Client: The target is a prophage protein from Gammaproteobacteria: MISTLKFNELEKRVVALELALTSMQRKGSVPEGMALLTTLATEMGLSTCKAEELARNCGVMIVRHGNGHAVHEAKFREAALIIIKGAKRKYGSKYWYHPLIGKFTMSVRPQL

The starting nanobody is: EVQLVESGGGLVQAGGSLRLSCVASGITIRTAFLAWYRQPPGNERDWVATIFSSNIGYADSVKGRFTVSRDNAKNTLYLQMNSLEPEDTATYYCWDLTNNIWGQGTLVTVSS

Modelled complex:
Amino acid sequence: MISTLKFNELEKRVVALELALTSMQRKGSVPEGMALLTTLATEMGLSTCKAEELARNCGVMIVRHGNGHAVHEAKFREAALIIIKGAKRKYGSKYWYHPLIGKFTMSVRPQL
Amino acid sequence: EVQLVESGGGLVQAGGSLRLSCVASGITIRTAFLAWYRQPPGNERDWVATIFSSNIGYADSVKGRFTVSRDNAKNTLYLQMNSLEPEDTATYYCWDLTNNIWGQGTLVTVSS
């Protein structure tokens, strides 16, 4: 039997997911405050795979949307800019490194 | 100006528990972008967990065993470590990702 605190936490998560799903189905688009992961990945110059890793490792809300994902836009943007600002590149390499997401490439550097 | 001071490390038997503290000054724990990292002897630093506002992410190796929490009144971040294993032996660091400030670290030794 789960504790009252764990039950309430789970219930809040279920309600949040149901609301997000309903909004996506009704509008055919992402819910208010969310954005497609692919859109944000392209904007930040990251692969979709690395953008997903970033969201998960920073605990940014991520939900399924069609064949991909949607994420909390404001939180993702804030975390991504901090991580990209702190990323380092080895001399002569096309790869960047940040401890939180490892080795990655950036096709376009977002304005900081 | 930003300072992070870890404490609570020590020697513990395998299967035991330990709680680490990271006391912050110059930032507000409630809204900070912080992470726990650990450096096993002779190895590079490994990500353990990240807290960003109300969002928490964990490394797979610690999920279900480690829990991050904070006490806003004491401006302190905690890492509760349960079911400790010898491979959890490391110096544990608190890191402010926004300001790129690391604490001094606290050593955890898990004996078999």
């Amino acid at each position: 039997m789960i504790s009252t605190l764990k039950f309430n936490e789970l219930e809040k998560r279920v309600v949040a997911l149901e609301l997000a799903l309903t909004s996506m189905q009704r509008k055919g688009s992402v819910p208010e405050g969310m954005a497609l992961l692919t859109t944000l990945a392209t904007e930040m110059g990251l692969s979709t795979c690395k953008a997903e890793e970033l969201a998960r490792n920073c605990g940014v809300m991520i939900v399924r949307h069609g064949n991909g994902h949607a994420v909390h836009e404001a939180k993702f943007r804030e975390a991504a800019l901090i991580i990209i600002k702190g990323a380092k590149r080895k001399y002569g390499s096309k790869y960047w490194y940040h401890p939180l997401i490892g080795k990655f490439t950036m096709s376009v550097r977002p304005q900081l | 100006e930003v300072q992070l001071v870890e404490s609570g490390g020590g020697l513990v038997q395998a299967g035991g528990s330990l709680r680490l503290s990271c006391v912050a000054s110059g930032i507000t724990i409630r809204t900070a972008f912080l992470a726990w990292y650990r450096q096993p002897p002779g190895n590079e630093r490994d990500w353990v967990a990240t807290i960003f506002s109300s969002n928490i992410g964990y490394a797979d190796s610690v999920k279900g065993r480690f829990t991050v929490s904070r006490d806003n009144a004491k401006n302190t971040l905690y890492l509760q470590m349960n079911s400790l294993e010898p491979e959890d032996t490391a110096t544990y660091y608190c890191w402010d990702l926004t300001n790129n400030i690391w604490g001094q670290g606290t050593l955890v030794t898990v004996s078999s």

Consultant: Every structure and change in binding here is a prediction, not a measurement.

Client: The first step pairs F33Y with F52I. Binder F33 rests against target C58, A79 and I82, and binder F52 against target K75, E78 and A79. Could you check whether this gives the target a stronger partner than the parent, our best design so far?

Consultant: No, a far weaker one is predicted, so the parent stays. The variant has no reliable placement on the target. An added hydroxyl at 33 or a lost ring at 52 could spoil the packing, but their effects can't be separated.

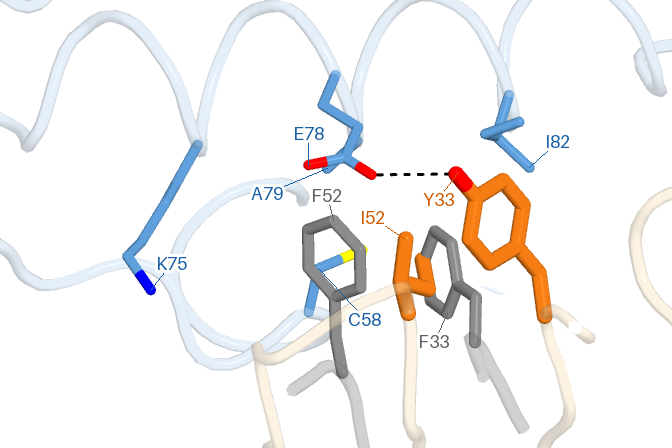
Binder mutations F33Y and F52I near target C58, K75, E78, A79 and I82, with old side chains gray, new ones orange and target residues blue. Only one of the repeated predictions is pictured each time, with dashes for its possible hydrogen bonds; some don't hold up in repeat predictions, and the text doesn't count them.

Client: Binder I56, in CDR2, only grazes target G59. True or false: the I56L variant would outperform the parent.

Consultant: False, the two are predicted to tie, and I56 stays. Leucine grazes G59 too, so exchanging similar hydrophobic side chains at the rim seems to matter little.

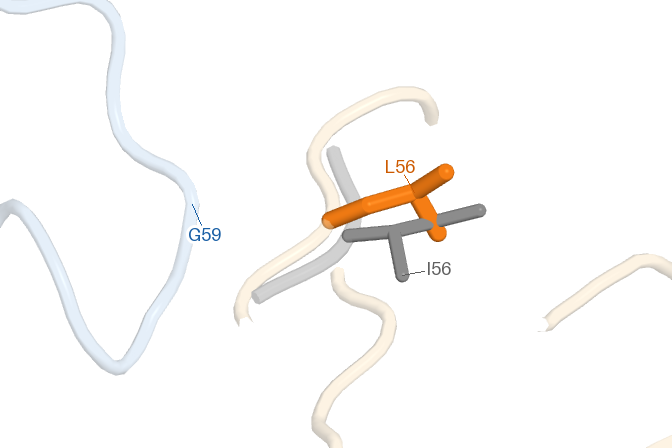
Binder mutation I56L beside target G59.

Client: Which direction does affinity move with F52T and N55S? In CDR2, F52 lies along the target's helix at K75, E78 and A79, while N55 meets the target's loop at G59.

Consultant: Sharply downward, in the prediction, and neither is kept. No dependable complex emerges. Threonine probably covers too little of the helix to replace a ring, though the shorter side chain at 55 may contribute.

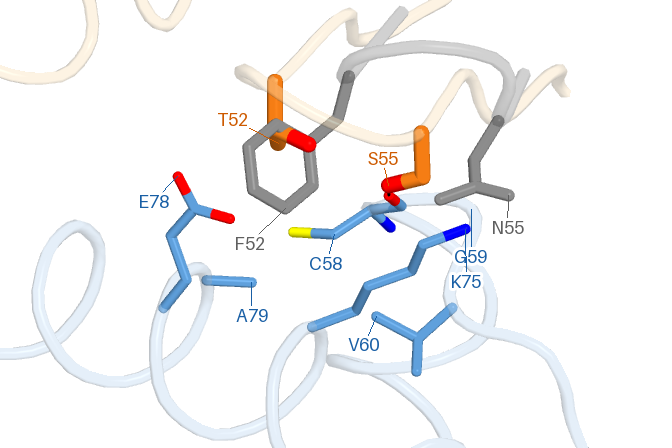
Binder mutations F52T and N55S with target G59, K75, E78 and A79.

Client: Binder T98, in CDR3, lightly brushes target I82. What happens to binding if we go with T98Y?

Consultant: Nothing really; predicted binding is roughly unchanged, so T98 remains. The tyrosine lies against target I82 and hydrogen-bonds to E78. Those contacts may only repay the cost of taking water away from the polar groups.

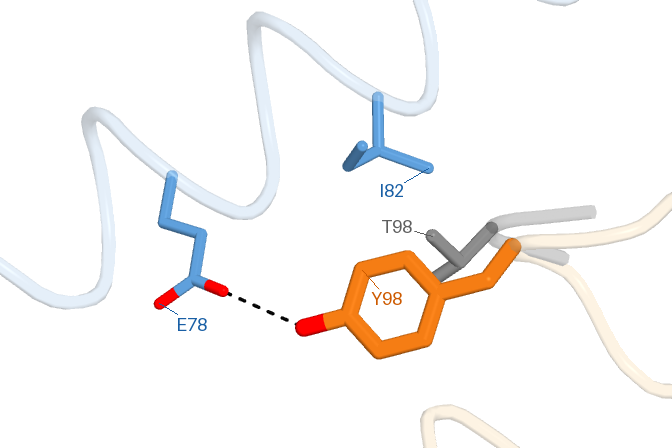
Binder mutation T98Y with target E78 and I82.

Client: What is the expected outcome of F33V with T50S? Both binder residues touch target C58, and F33 also reaches A79 and I82.

Consultant: Probably much diminished binding, so the parent stands. The model can't place this variant with confidence. Both mutations shrink a side chain, which could leave a hollow around target C58.

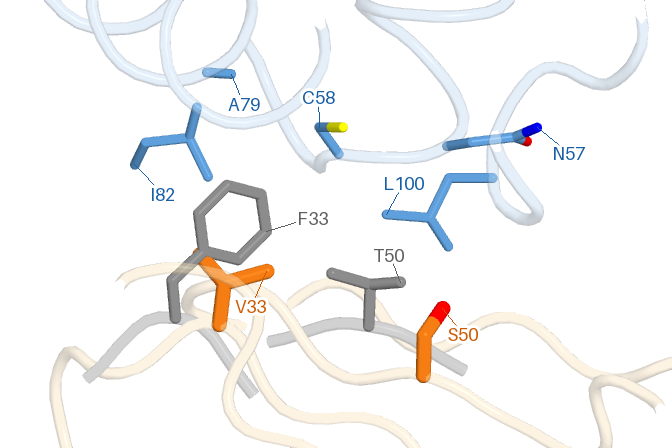
Binder mutations F33V and T50S among target N57, C58, A79, I82 and L100.

Client: Quick question: do F52A and W95R make the nanobody bind better? F52 covers target K75, E78 and A79, and W95, in CDR3, sits against target H98 and P99.

Consultant: No, it is predicted to bind far worse, and both are dropped. There is no trustworthy structure to inspect. Removing aromatic rings from two separate patches, while putting a charge into one, plausibly costs too much packing.

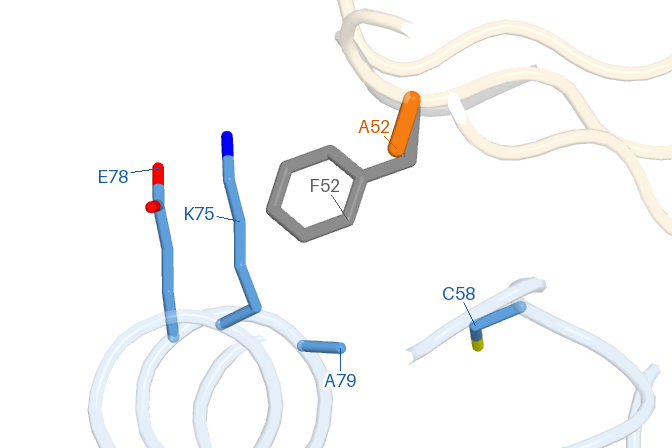
Binder mutation F52A, with the variant laid onto the parent's pose, near target C58, K75, E78 and A79.

Client: Binder L97, in CDR3, makes glancing contact with target I82, H98 and L100. Could you check whether L97Y gives the target a stronger partner?

Consultant: No, a much weaker one by prediction, so it isn't adopted. No convincing bound arrangement appears. Light contact needn't mean spare room, and tyrosine may be too bulky here.

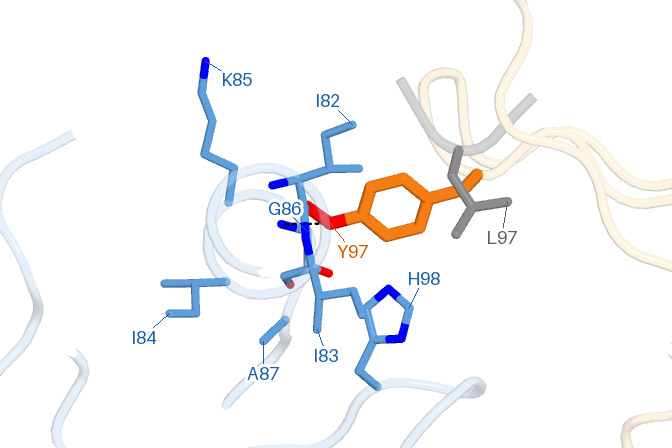
Binder mutation L97Y beside target I82 through A87 and H98.

Client: True or false: F52R, replacing the binder's ring against target K75, E78 and A79, would outperform the parent.

Consultant: False, it is expected to underperform badly, and the parent is retained. Its position on the target is uncertain, but this single mutation shows that 52 matters in itself. Arginine could in principle pair with target E78, yet it probably suits neither the neighboring K75 nor the nonpolar surface around A79.

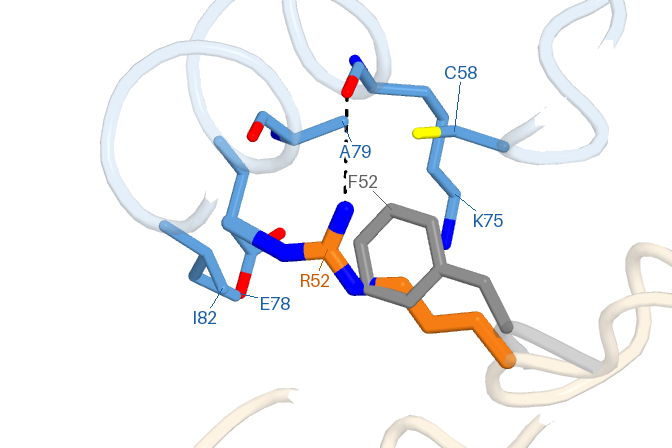
Binder mutation F52R with target C58, K75, E78, A79 and I82.

Client: Binder S53, in CDR2, hydrogen-bonds to target K75. Which direction does affinity move with S53D?

Consultant: Nowhere; computed affinity stays about level, and serine remains. The aspartate leans on K75 and forms a salt bridge with it. Trading one polar link for another to the same lysine apparently gains little.

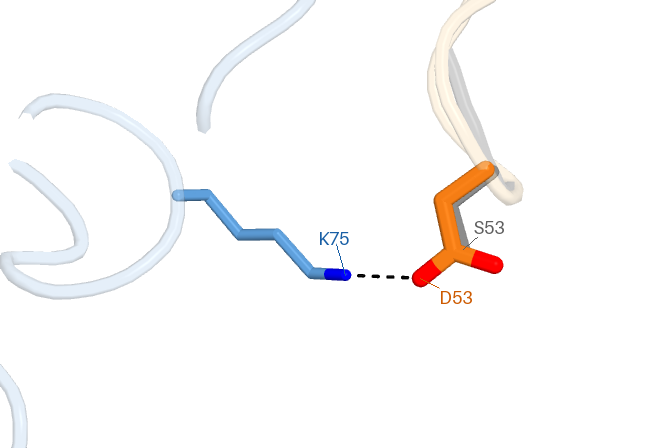
Binder mutation S53D beside target K75.

Client: What happens if we go with L97W, where the binder's leucine skims target I82, H98 and L100?

Consultant: Predicted binding gets far weaker, so this is set aside. The variant finds no reliable pose. Together with the tyrosine result, that suggests large rings don't fit at 97.

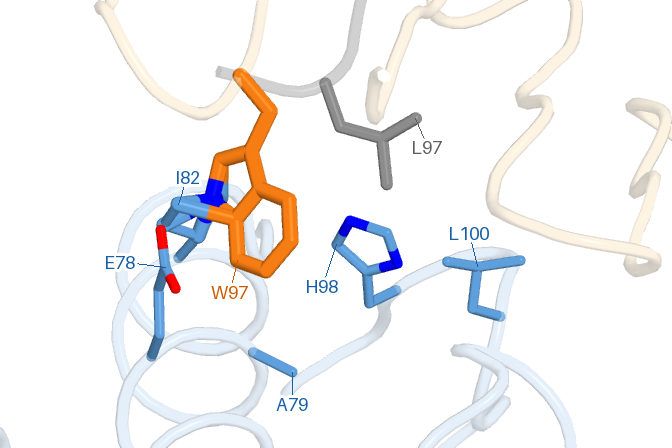
Binder mutation L97W among target E78, A79, I82, H98 and L100.

Client: What is the expected outcome of F52W with S54D? Binder F52 lies on target K75, E78 and A79, whereas S54 has no lasting contact.

Consultant: Probably improved binding, and this variant becomes the parent. W52 keeps the helix contacts and adds a hydrogen bond to the backbone of target C58, while D54 forms a salt bridge with target K75. Binder N55 now touches and hydrogen-bonds to that lysine, and binder S53 loses its bond to it. Tryptophan likely suits the site because it offers both a flat face and an NH donor, but either mutation could be responsible for the gain.

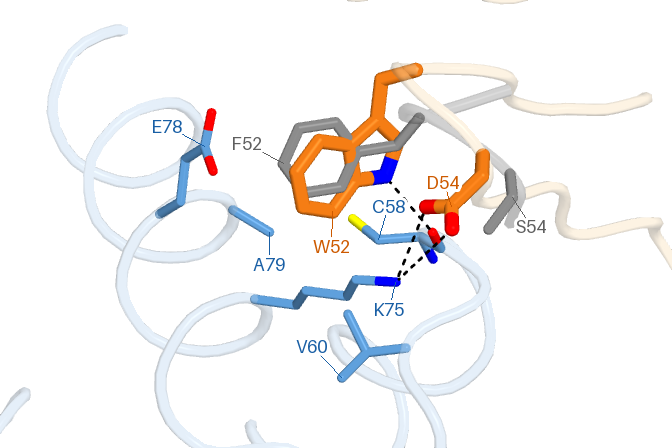
Binder mutations F52W and S54D with target C58, V60, K75, E78 and A79.

Client: In this parent, L97 just brushes target I82, I83, H98 and L100. Does L97V make it bind better?

Consultant: Yes, predicted binding goes up greatly, and V97 joins W52 and D54 in the parent. Valine settles against target L100. Binder Y37 also gains packing on L100, and binder T50 on target C58. A compact side chain may let the surfaces seat more closely, which fits the losses with tyrosine and tryptophan.

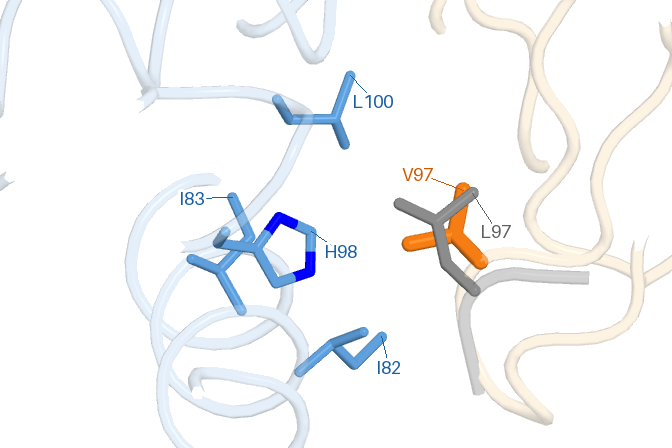
Binder mutation L97V with target I82, I83, H98 and L100.

Client: Could you check whether N55A with N100E makes a stronger partner? Binder N55 touches target G59 and K75, hydrogen-bonding to the latter, and binder N100, in CDR3, hardly reaches target K88.

Consultant: No, a weaker one is predicted, and neither carries forward. A55 keeps G59 but loses K75, while E100 makes a salt bridge with K88. Target L100 gains contact with binder F33 and loses it with Y37. The new charge pair at the rim may not make up for the lost contacts.

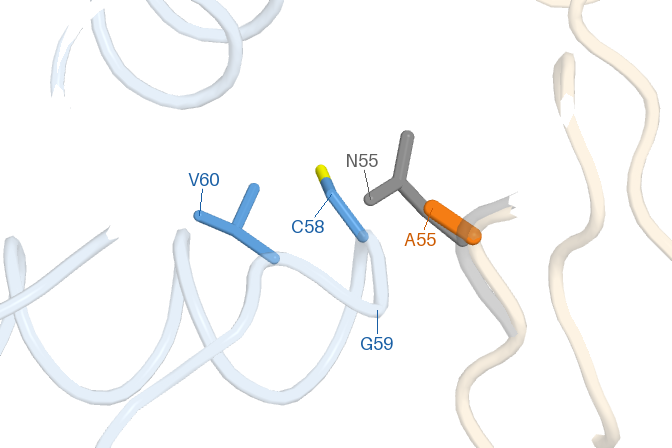
Binder mutation N55A, with the parent laid onto the new pose, near target C58, G59 and V60.

Client: Binder F33 sits on target C58, A79 and I82, and binder D54 pairs with target K75. True or false: F33H with D54E would outperform the parent.

Consultant: False, it would fall far short in the model, so the parent holds. H33 only skims target E78 and I82, and E54 grazes K75 without a salt bridge. Binder W52 gains packing on C58 and I82 but loses its backbone hydrogen bond, while binder Y37 and T50 lose their packing on L100 and C58, respectively. Histidine may be too polar for this patch, and glutamate too long for the charge pair.

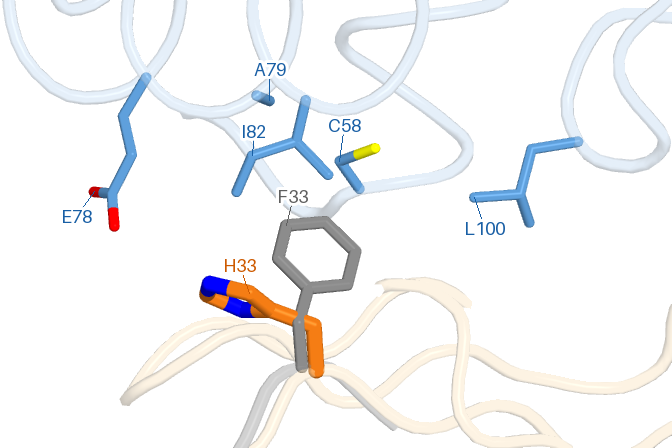
Binder mutation F33H among target C58, E78, A79, I82 and L100.

Client: Which direction does affinity move with I56P and G57S? Both binder residues lightly touch target G59, and G57 also brushes target R56.

Consultant: Steeply downward, as computed, and both are discarded. P56 has no stable contact, though S57 hydrogen-bonds to the backbone of target R56. The binder loses the D54 salt bridge, the W52 hydrogen bond and F33's contact with target A79. Adding a rigid proline while removing a flexible glycine may reshape CDR2.

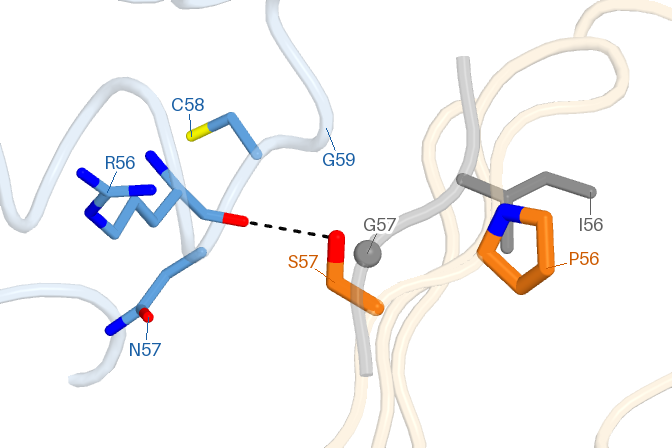
Binder mutations I56P and G57S beside target R56, N57, C58 and G59.

Client: What happens with G57A alone, at that binder glycine skimming target R56 and G59?

Consultant: Very little; modelled binding is about the same, and glycine stays. The alanine rests on target N57, while binder T50 loses its packing on target C58. A methyl group seems tolerable, perhaps trading one small contact for another.

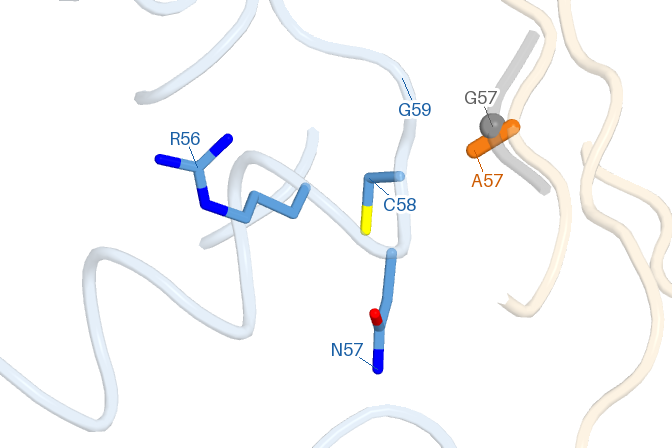
Binder mutation G57A beside target R56, N57, C58 and G59.

Client: What is the expected outcome of D54N with G57W? Binder D54 has the salt bridge to target K75, and G57 faintly contacts target R56 and G59.

Consultant: Probably greatly diminished binding, leaving the parent in place. No credible pose is available to explain it. Asparagine removes the charge facing K75, and tryptophan may be too big for a space that accepts alanine.

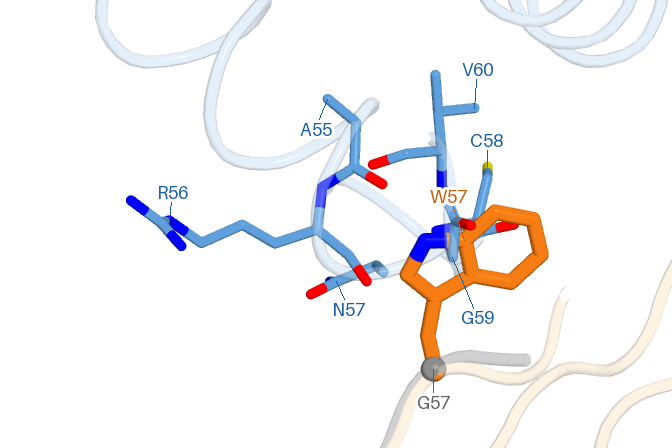
Binder mutation G57W, with the variant laid onto the parent's pose, near target A55 through V60.

Client: Quick question: does I56T, at the binder residue grazing target G59, improve binding?

Consultant: No, it is predicted to bind worse, so I56 is kept. Threonine still grazes G59, so the local contact doesn't explain the drop. Farther off, binder Y37 loses packing on target L100, and binder T50 on target C58. Since leucine is tolerated, a larger hydrophobic side chain here may help support CDR2.

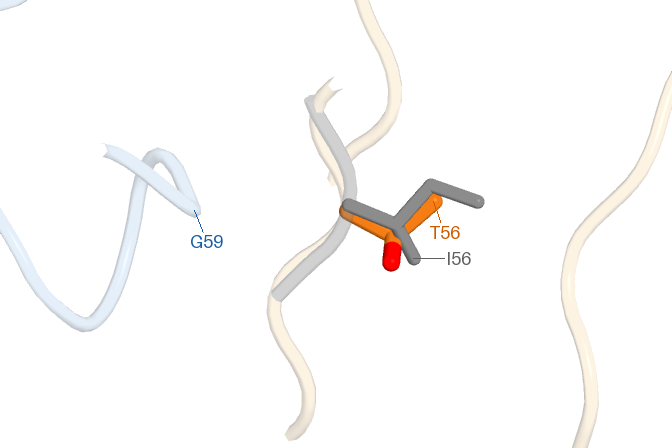
Binder mutation I56T beside target G59.

Client: Which design comes out best overall?

Consultant: The one carrying F52W, S54D and L97V, which has a confidently modelled interface and is predicted to bind far better than the start: EVQLVESGGGLVQAGGSLRLSCVASGITIRTAFLAWYRQPPGNERDWVATIWSDNIGYADSVKGRFTVSRDNAKNTLYLQMNSLEPEDTATYYCWDVTNNIWGQGTLVTVSS

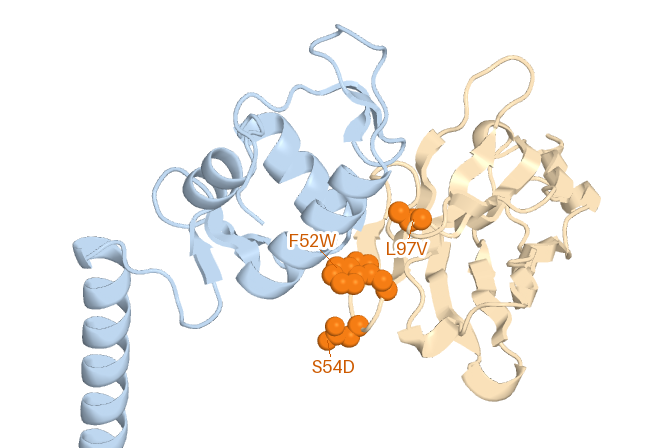
The whole final complex, with the target pale blue, the binder pale orange and the side chains changed by F52W, S54D and L97V as orange spheres.

Client: So what does this target want from a binder?

Consultant: The predictions favor aromatic side chains against its helices: binder F33 on target C58, A79 and I82, and binder W52 along target K75, E78 and A79, with a hydrogen bond to the C58 backbone. Beside them, they favor aspartate at 54 and asparagine at 55 to engage target K75, although those positions only change alongside others.

Around target H98, P99 and L100, they favor a small hydrophobic valine at binder 97, the clearest gain from one mutation. Binder W95 and Y37 also cover that patch, with Y37 bonding to its backbone, while binder W47 touches target N57 and L100, and binder T50 meets N57 and C58. These four are never mutated alone, so their importance is largely inferred from the structure.

The predictions argue against large rings at binder 97, nonaromatic residues at 52 and threonine at 56. Paired mutations also cast doubt on smaller or more polar residues at 33, proline at 56, bulk at 57 and arginine at 95. An added hydrogen bond or salt bridge is no guarantee of a gain, and close fit across both patches appears to count for more.